At the center of this site was a single isoleucine of the target, exposed in a short loop between two strand segments, and a binder had to cover it from several sides at once. The target was the UPF0102 protein SAMN05421659_11636 from Bacillota, and the binder was a 74-residue minibinder of three helices. None of the proteins described here was made or tested: the structures were computed, and every effect on binding is a prediction.

Target sequence: MALNKRVIGAIWEQAAINYLKNIGYEILETNYRCRIGEIDIIAKDEEYFVFIEVKYRKTSFMGDPFDAINSKKQNTIRKTASYYLLCHNLGENTPCRFDAVGILGITITLIKDAF

Starting binder sequence: SKKEKYEEMADEFDDLLEKFVEEYTKELLDELFEKIFELAKLQYEINGGSDAATSFNIFVSMLIEAYKEYQKQQ

Computed backbone of the complex, before any changes:
Amino acid sequence: MALNKRVIGAIWEQAAINYLKNIGYEILETNYRCRIGEIDIIAKDEEYFVFIEVKYRKTSFMGDPFDAINSKKQNTIRKTASYYLLCHNLGENTPCRFDAVGILGITITLIKDAF
Amino acid sequence: SKKEKYEEMADEFDDLLEKFVEEYTKELLDELFEKIFELAKLQYEINGGSDAATSFNIFVSMLIEAYKEYQKQQ
Repeated sequence: MALNKRVIGAIWEQAAINYLKNIGYEILETNYRCRIGEIDIIAKDEEYFVFIEVKYRKTSFMGDPFDAINSKKQNTIRKTASYYLLCHNLGENTPCRFDAVGILGITITLIKDAF
Repeated sequence: SKKEKYEEMADEFDDLLEKFVEEYTKELLDELFEKIFELAKLQYEINGGSDAATSFNIFVSMLIEAYKEYQKQQ
């Protein structure tokens, strides 16, 4: 059961990665983890370092995939992104953005600047 | 509505995918290909062609890779 959920999550994440590549993002890291938190995908879109949360929903009656990113998770992702930038000798003024990828069935939706 | 029908079929697709990762059978793989086609058709009718084609190609490519892995394990 736990193995299946990990495999399922990897499938959805790979679909998001393939989509992002298709629209021109350069994938830098996947499943970035540190003591502060984790980020599903780190990518480059033109000058922007983009930190991306992937969400999928089993049923839409639970709401839009993007409704699940609460403020606590957003803050953790922001702190984790700051740590990533620091570790790569990138300053606080580095252009960066936080995107979300939502998946419902096979439909993949990107929201730039989602949080 | 077509959107509600899409969402019901998406739930069926998700359930099939969960079964497939557990059992890894050709029958489930064939069902997944058929479901992806039906979802892509509905997505095309709802939203138009370019997003549906991109979604279809991504998921078909992923299932083809899964099929190759299945055959190596046989």

That isoleucine was I106. In the starting design, binder residues F13 (helix 1), I36 and L39 (helix 2), and S55 and F59 (helix 3) all packed against it. Around it, the binder's Y6 hydrogen-bonded to the target's backbone at L104, I106 and T107, and Q43 hydrogen-bonded to T107. On the target's helical face, the binder's L17 and V21 covered I8 and its neighbors, while I58 and M62 lay over A15. At the edge, the binder's D11 and D15 met the target's T59 and K58. Each mutant below was built on the running best and compared with it.

Mutant 1: E7W

The mutation E7W, in helix 1 of the binder, left predicted affinity essentially unchanged, so the starting design remained the running best. E7 had made only marginal contact with the target's S60 and L104. W7 packed properly on L104, as a large nonpolar ring might be expected to do. The contacts did not show why this brought no predicted gain.

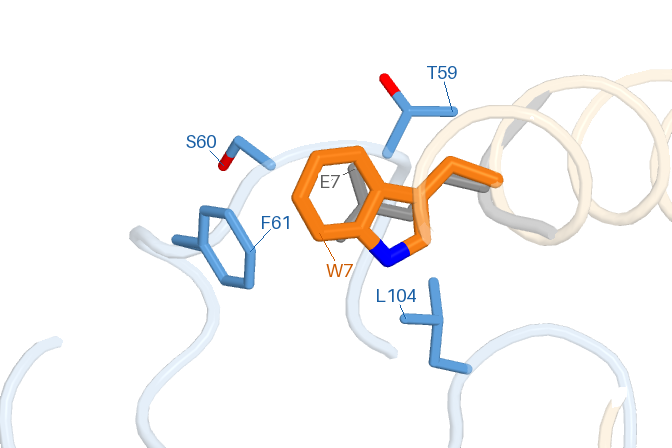
Close-up of E7W near the target's T59, S60, F61 and L104, with the old side chain gray, the new one orange and the target's residues blue. These views use one predicted model apiece and draw its polar contacts as dashes; the text counts only contacts that most of the models share.

Mutant 2: F13Q + D14E + V21M + F59I

This mutant joined three helix 1 mutations, F13Q, D14E and V21M, to F59I in helix 3. Together they were predicted to destabilize the complex severely, and the running best was kept. F13 had packed on the target's W12, G105 and I106, but Q13 only grazed them. I59 kept W12 and I106 but lost the A15 and I108 contacts of F59. M21 packed on I11 instead of N4, V7 and I8, and the unmutated L17 lost its own packing on I11. E14 gained packing on Y56. The likeliest reason for the drop was the loss of nonpolar surface over a nonpolar patch, though the four mutations were never separated.

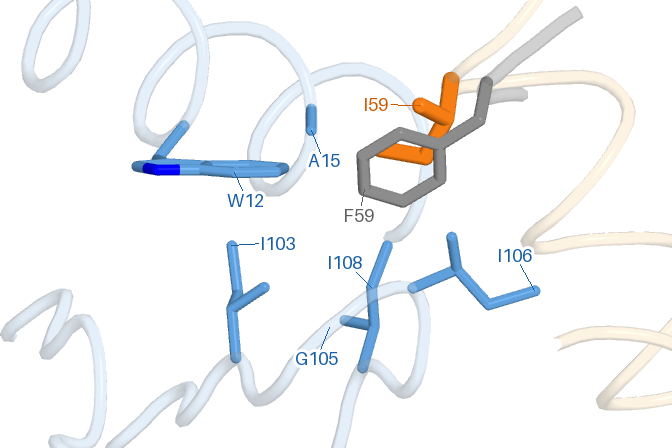
Close-up of F59I beside the target's W12, A15, I103, G105, I106 and I108.

Mutant 3: E7L + D11E + D14V + Q43E

Here E7L, D11E and D14V changed helix 1, and Q43E changed helix 2. The combination was predicted to bind far more weakly, and it was not carried forward. Before the change, D11 packed on the target's T59 and hydrogen-bonded to its backbone, Q43 packed on and hydrogen-bonded to T107, and E7 and D14 sat at the margins. Afterward the model could not place the binder with confidence, so there were no new contacts to read. D11E kept the charge but lengthened the side chain, while D14V removed a charge. Which mutation did the harm could not be told.

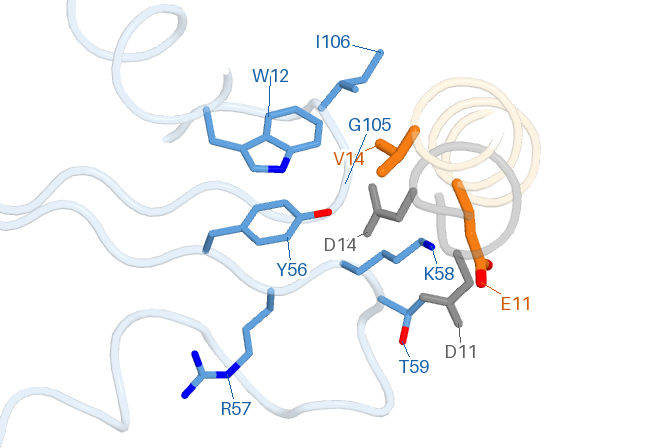
Close-up of D14V and D11E near the target's W12, Y56, R57, K58, T59, G105 and I106.

Mutant 4: E22Q + A40R

E22Q lay in helix 1 and A40R in helix 2. The pair made no clear difference to predicted affinity, and the running best stood. E22 had both packed on and hydrogen-bonded to the target's N4; Q22 kept the packing without the hydrogen bond. R40, like A40, only brushed I106. Nearby, Q43 shifted its packing from T107 to I106, and S55 shifted from I106 to I108. Glutamine is close to glutamate in size and still polar, which may be why so little changed.

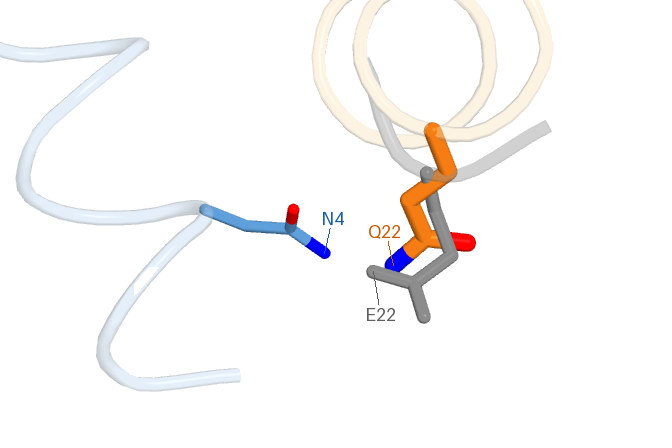
Close-up of E22Q beside the target's N4.

Mutant 5: F56M

The single mutation F56M, in helix 3, was predicted to boost binding, and the mutant became the running best. The contacts did not explain it. F56 had touched the target's I106 only lightly, and M56 did the same. Because the mutation was made alone, the predicted gain belonged to it, but its cause was not visible at the interface.

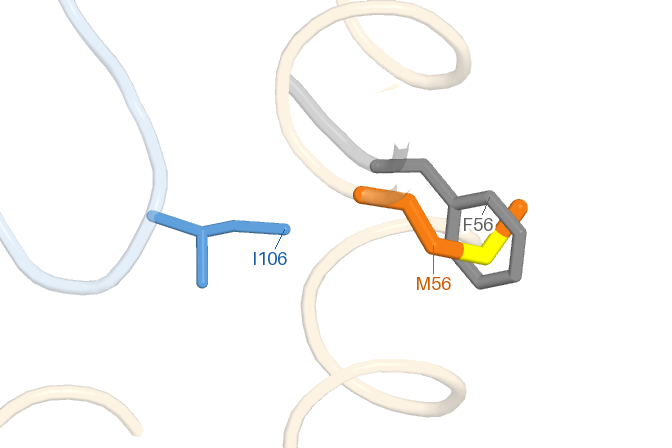
Close-up of F56M near the target's I106.

Mutant 6: E7D + I36V + I58K + F59Y

This mutant carried E7D in helix 1, I36V in helix 2, and I58K and F59Y in helix 3. Predicted affinity decreased sharply, so the F56M design stayed the running best. I58 had packed on the target's A15, N18 and Y19, F59 on W12, A15, I106 and I108, and I36 on I106. None of these contacts could be followed afterward, because the modelled complex was no longer reliable. I58K placed a positive charge where a nonpolar side chain had been buried against the target, a plausible source of trouble, but the other three mutations could have contributed.

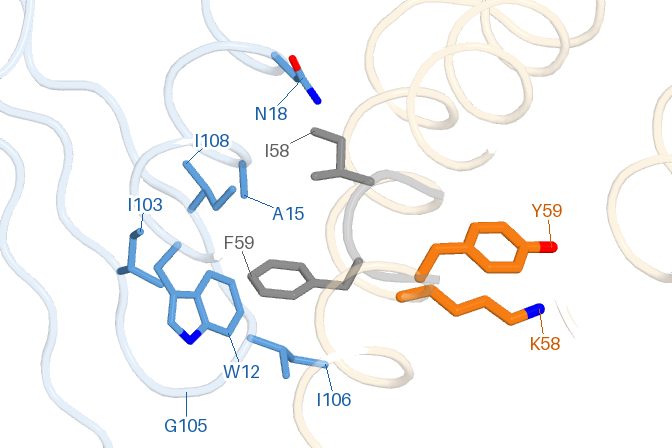
Close-up of F59Y and I58K beside the target's W12, A15, N18, I103, G105, I106 and I108.

Mutant 7: E7F + F59V

E7F in helix 1 and F59V in helix 3 were tried together, and the mutant was predicted to bind worse. The running best did not change. At position 7 the contacts grew: F7 packed on the target's M62 and L104, and its backbone hydrogen-bonded to T59. The binder's D11 also gained hydrogen bonds to T59 and to the backbone of S60. At position 59 they shrank, with V59 keeping W12 and I106 but losing A15 and I108, and S55 no longer packed on I106. Valine is much smaller than phenylalanine, so the new contacts at the edge probably did not repay what was lost in the middle.

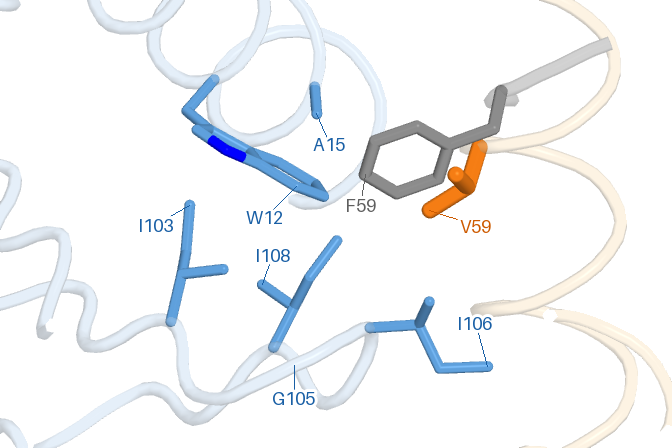
Close-up of F59V beside the target's W12, A15, I103, G105, I106 and I108.

Mutant 8: A10M + F13N + D14E + Q43Y

Three of these mutations, A10M, F13N and D14E, fell in helix 1, and Q43Y fell in helix 2. The set was predicted to diminish binding greatly and was dropped. The running best had F13 packed on the target's W12, G105 and I106, and Q43 bonded to and packed on T107, with A10 and D14 at the margins. No dependable interface remained in the mutant. F13N exchanged a large aromatic ring for a small polar group in a nonpolar spot, which fits the result without proving that it was the cause.

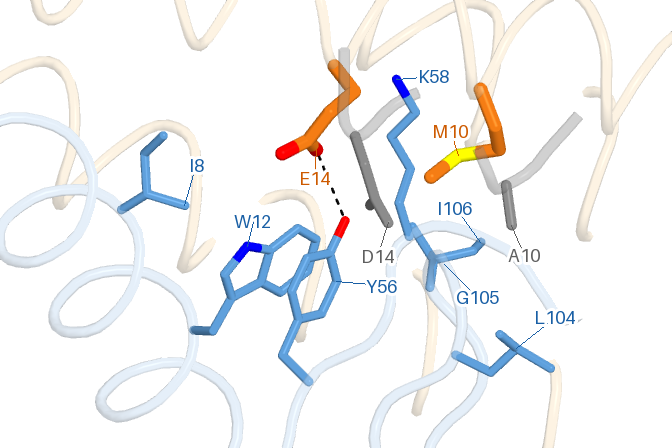
Close-up of D14E and A10M near the target's I8, W12, Y56, K58, L104, G105 and I106.

Mutant 9: N47T

N47T, in helix 2, was predicted to bind about as well as the running best, which was retained. Neither N47 nor T47 had a steady contact with the target. The one recorded difference was at a distance, where the binder's F13 no longer packed on W12. A swap between two small polar residues away from the interface would be expected to matter little.

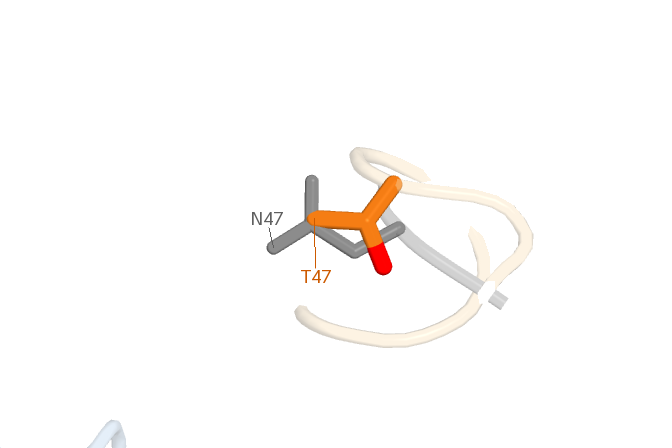
Close-up of N47T, with no target residue close enough to be drawn.

Mutant 10: Q43E + S55H

With Q43E in helix 2 and S55H in helix 3, the complex was predicted to be more stable, and this mutant became the running best. E43 kept both the hydrogen bond to the target's T107 and the packing on it. Position 55 changed more. S55 had packed on I106 and hydrogen-bonded to its backbone, whereas H55 packed on Y19, I106, T107 and I108 and hydrogen-bonded to the backbone of I108. Histidine's larger ring, still able to hydrogen-bond, probably suited this mixed surface, although the two mutations were not tested apart.

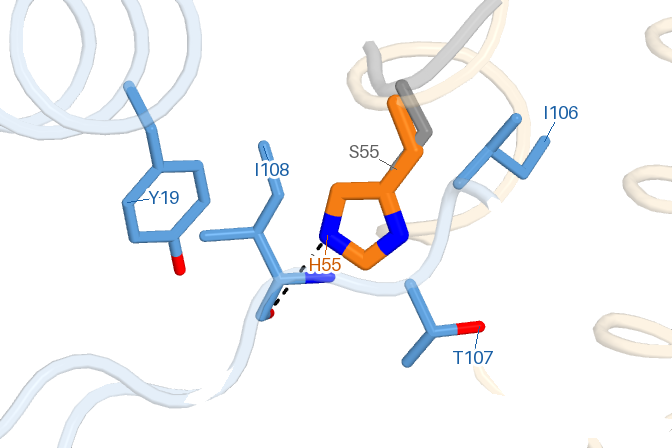
Close-up of S55H beside the target's Y19, I106, T107 and I108.

Mutant 11: K3R

K3R, near the start of helix 1, gave no real change in predicted affinity, and the running best was kept. Neither side chain had a steady contact with the target. Lysine and arginine are both long and positively charged, so a neutral result was unsurprising.

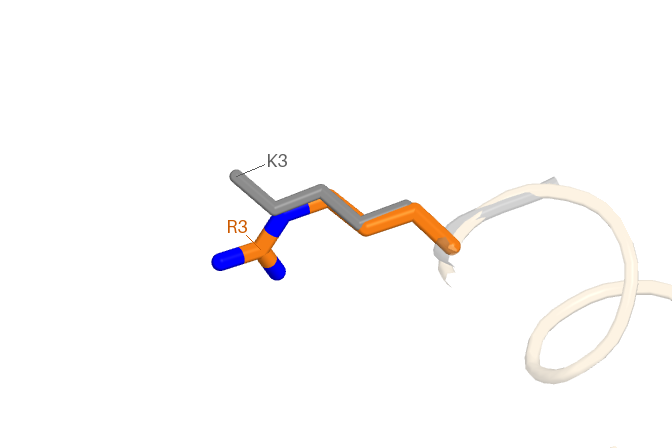
Close-up of K3R, with no target residue close enough to be drawn.

Mutant 12: D51Y + M56I

Both D51Y and M56I were in helix 3. The pair was predicted to bind much more weakly, and the running best held. D51 had only skimmed the target's Y19, and M56 had only skimmed I106. The new model offered no trustworthy contacts, so the two mutations could not be told apart. D51Y replaced a small charged side chain with a large aromatic one, a drastic change, but nothing showed that it was to blame.

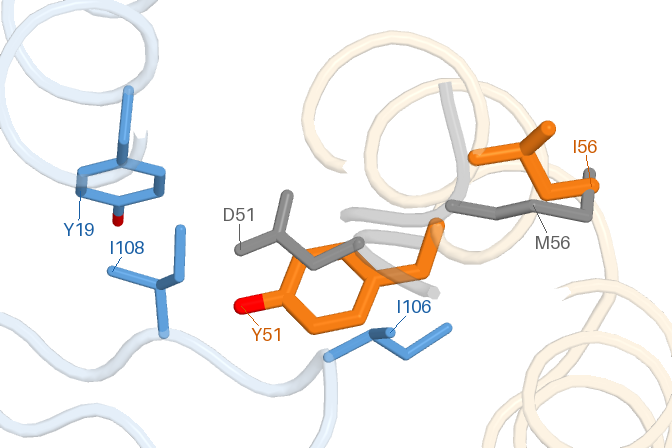
Close-up of D51Y and M56I near the target's Y19, I106 and I108.

Mutant 13: I58F

I58F, a lone mutation in helix 3, was predicted to destabilize the complex strongly, and it was not kept. I58 had packed on the target's A15, N18 and Y19. F58 held on to A15 but turned to I103, I106 and I108 in place of N18 and Y19. Some contacts appeared elsewhere: Y6 packed on T107, V21 on N4 and N57 on N22. Others vanished: D14 from W12, L17 from I11 and H55 from Y19. The bulkier ring probably fitted poorly here. The lesson was that new contacts, even nonpolar ones, need not mean higher predicted affinity.

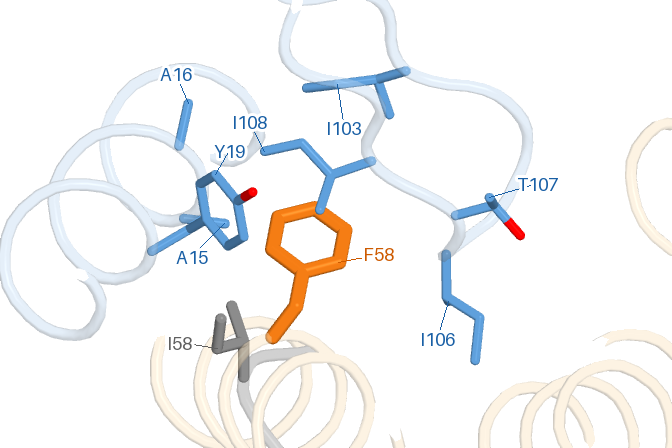
Close-up of I58F beside the target's A15, A16, Y19, I103, I106, T107 and I108.

Mutant 14: E7Q + L39Y

E7Q in helix 1 and L39Y in helix 2 together led to a decrease in predicted affinity, leaving the running best in place. In that design E7 formed a salt bridge with the target's R57 and packed on S60; the uncharged Q7 only grazed R57 and L104. Y39 packed on G105 and I106 and hydrogen-bonded to the backbone of L104, and A10 now packed on L104. Yet Y6 lost its hydrogen bonds to the backbone of L104, I106 and T107. One new hydrogen bond probably did not make up for those losses.

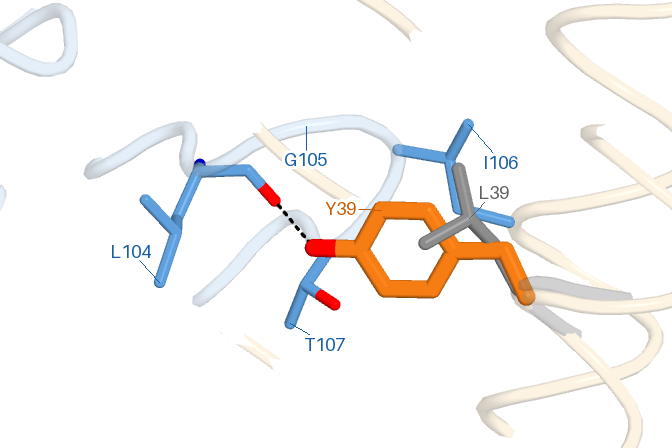
Close-up of L39Y beside the target's L104, G105, I106 and T107.

Mutant 15: D51E + I58M

D51E and I58M, both in helix 3, were predicted to bind less tightly than the running best, which stayed as it was. M58 packed on the same target residues as I58 had: A15, N18 and Y19. E51 remained marginal, near Y19 and I108. The losses came at unmutated positions, where E7 gave up its salt bridge with R57, and H55 gave up both its packing on Y19 and its hydrogen bond to the backbone of I108. Those losses fit the weaker prediction, but not which mutation caused them.

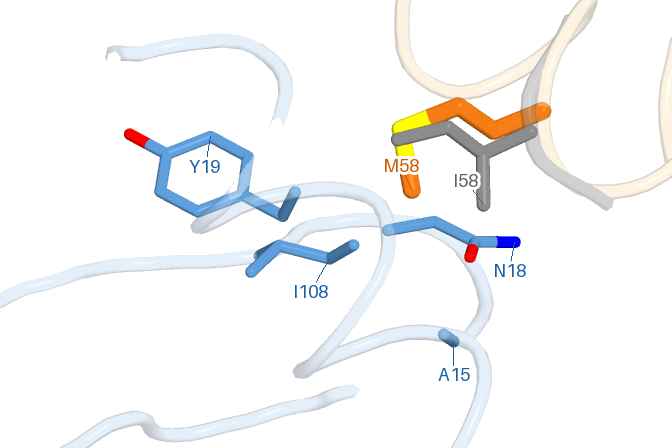
Close-up of I58M beside the target's A15, N18, Y19 and I108.

Mutant 16: E7L + G49S + M62I + Y70H

This mutant combined E7L in helix 1, G49S in a loop, and M62I and Y70H in helix 3. It was predicted to bind more tightly and became the running best. L7 exchanged the salt bridge with the target's R57 and the packing on S60 for packing on L104. I62 covered the same residues as M62: I11, Q14 and A15. Positions 49 and 70 had no steady target contact before or after. V21 gained packing on N4, while D14 lost W12 and L17 lost both I11 and W12. A nonpolar leucine suits L104, which may have helped, but the credit could not be divided.

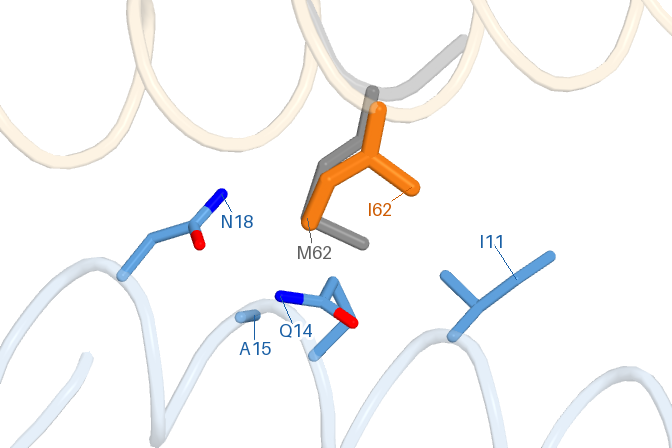
Close-up of M62I beside the target's I11, Q14, A15 and N18.

What this target wanted from a binder

Mutant 16 was the overall best, with a predicted affinity far above that of the starting design. It carried E7L, Q43E, G49S, S55H, F56M, M62I and Y70H.

Final binder sequence: SKKEKYLEMADEFDDLLEKFVEEYTKELLDELFEKIFELAKLEYEINGSSDAATHMNIFVSILIEAYKEHQKQQ

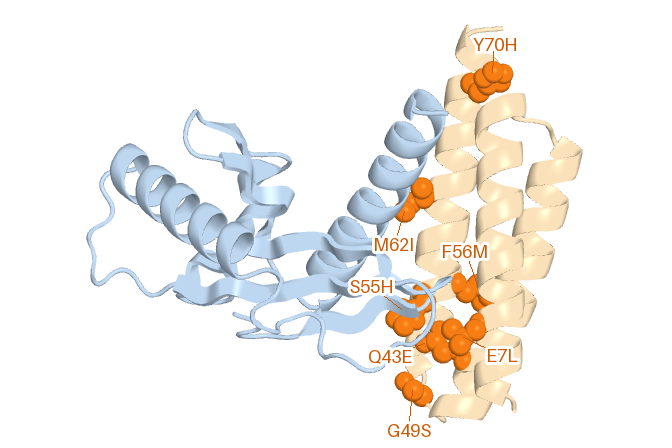
The whole final complex, with the target pale blue, the binder pale orange and the side chains that differ from the start shown as orange spheres.

The predictions favored a nonpolar center with polar contacts around it. Over the target's I106, they favored keeping F13, I36, L39 and F59. Every mutant that altered one of these was predicted to be worse, though always alongside other mutations. Over A15, N18 and Y19, isoleucine at 58 was the best choice tried; phenylalanine failed there on its own, while lysine and methionine failed in combinations. Isoleucine at 62 was acceptable over I11, Q14 and A15.

Around that center, the predictions favored side chains that hydrogen-bond: Y6 to the backbone of L104, I106 and T107, E43 to T107, and H55 to the backbone of I108. Q43E appeared in both a failed and a successful combination, so its own effect remained open. So did that of E7L, although L7 packed well on L104. Methionine at 56 had the clearest support, since it was tested alone, but no contact explained it.

What to avoid, on these predictions, was polar or shortened side chains at 13 and 59, and a charge or a bulky ring at 58. Swaps away from the interface, such as K3R and N47T, promised little.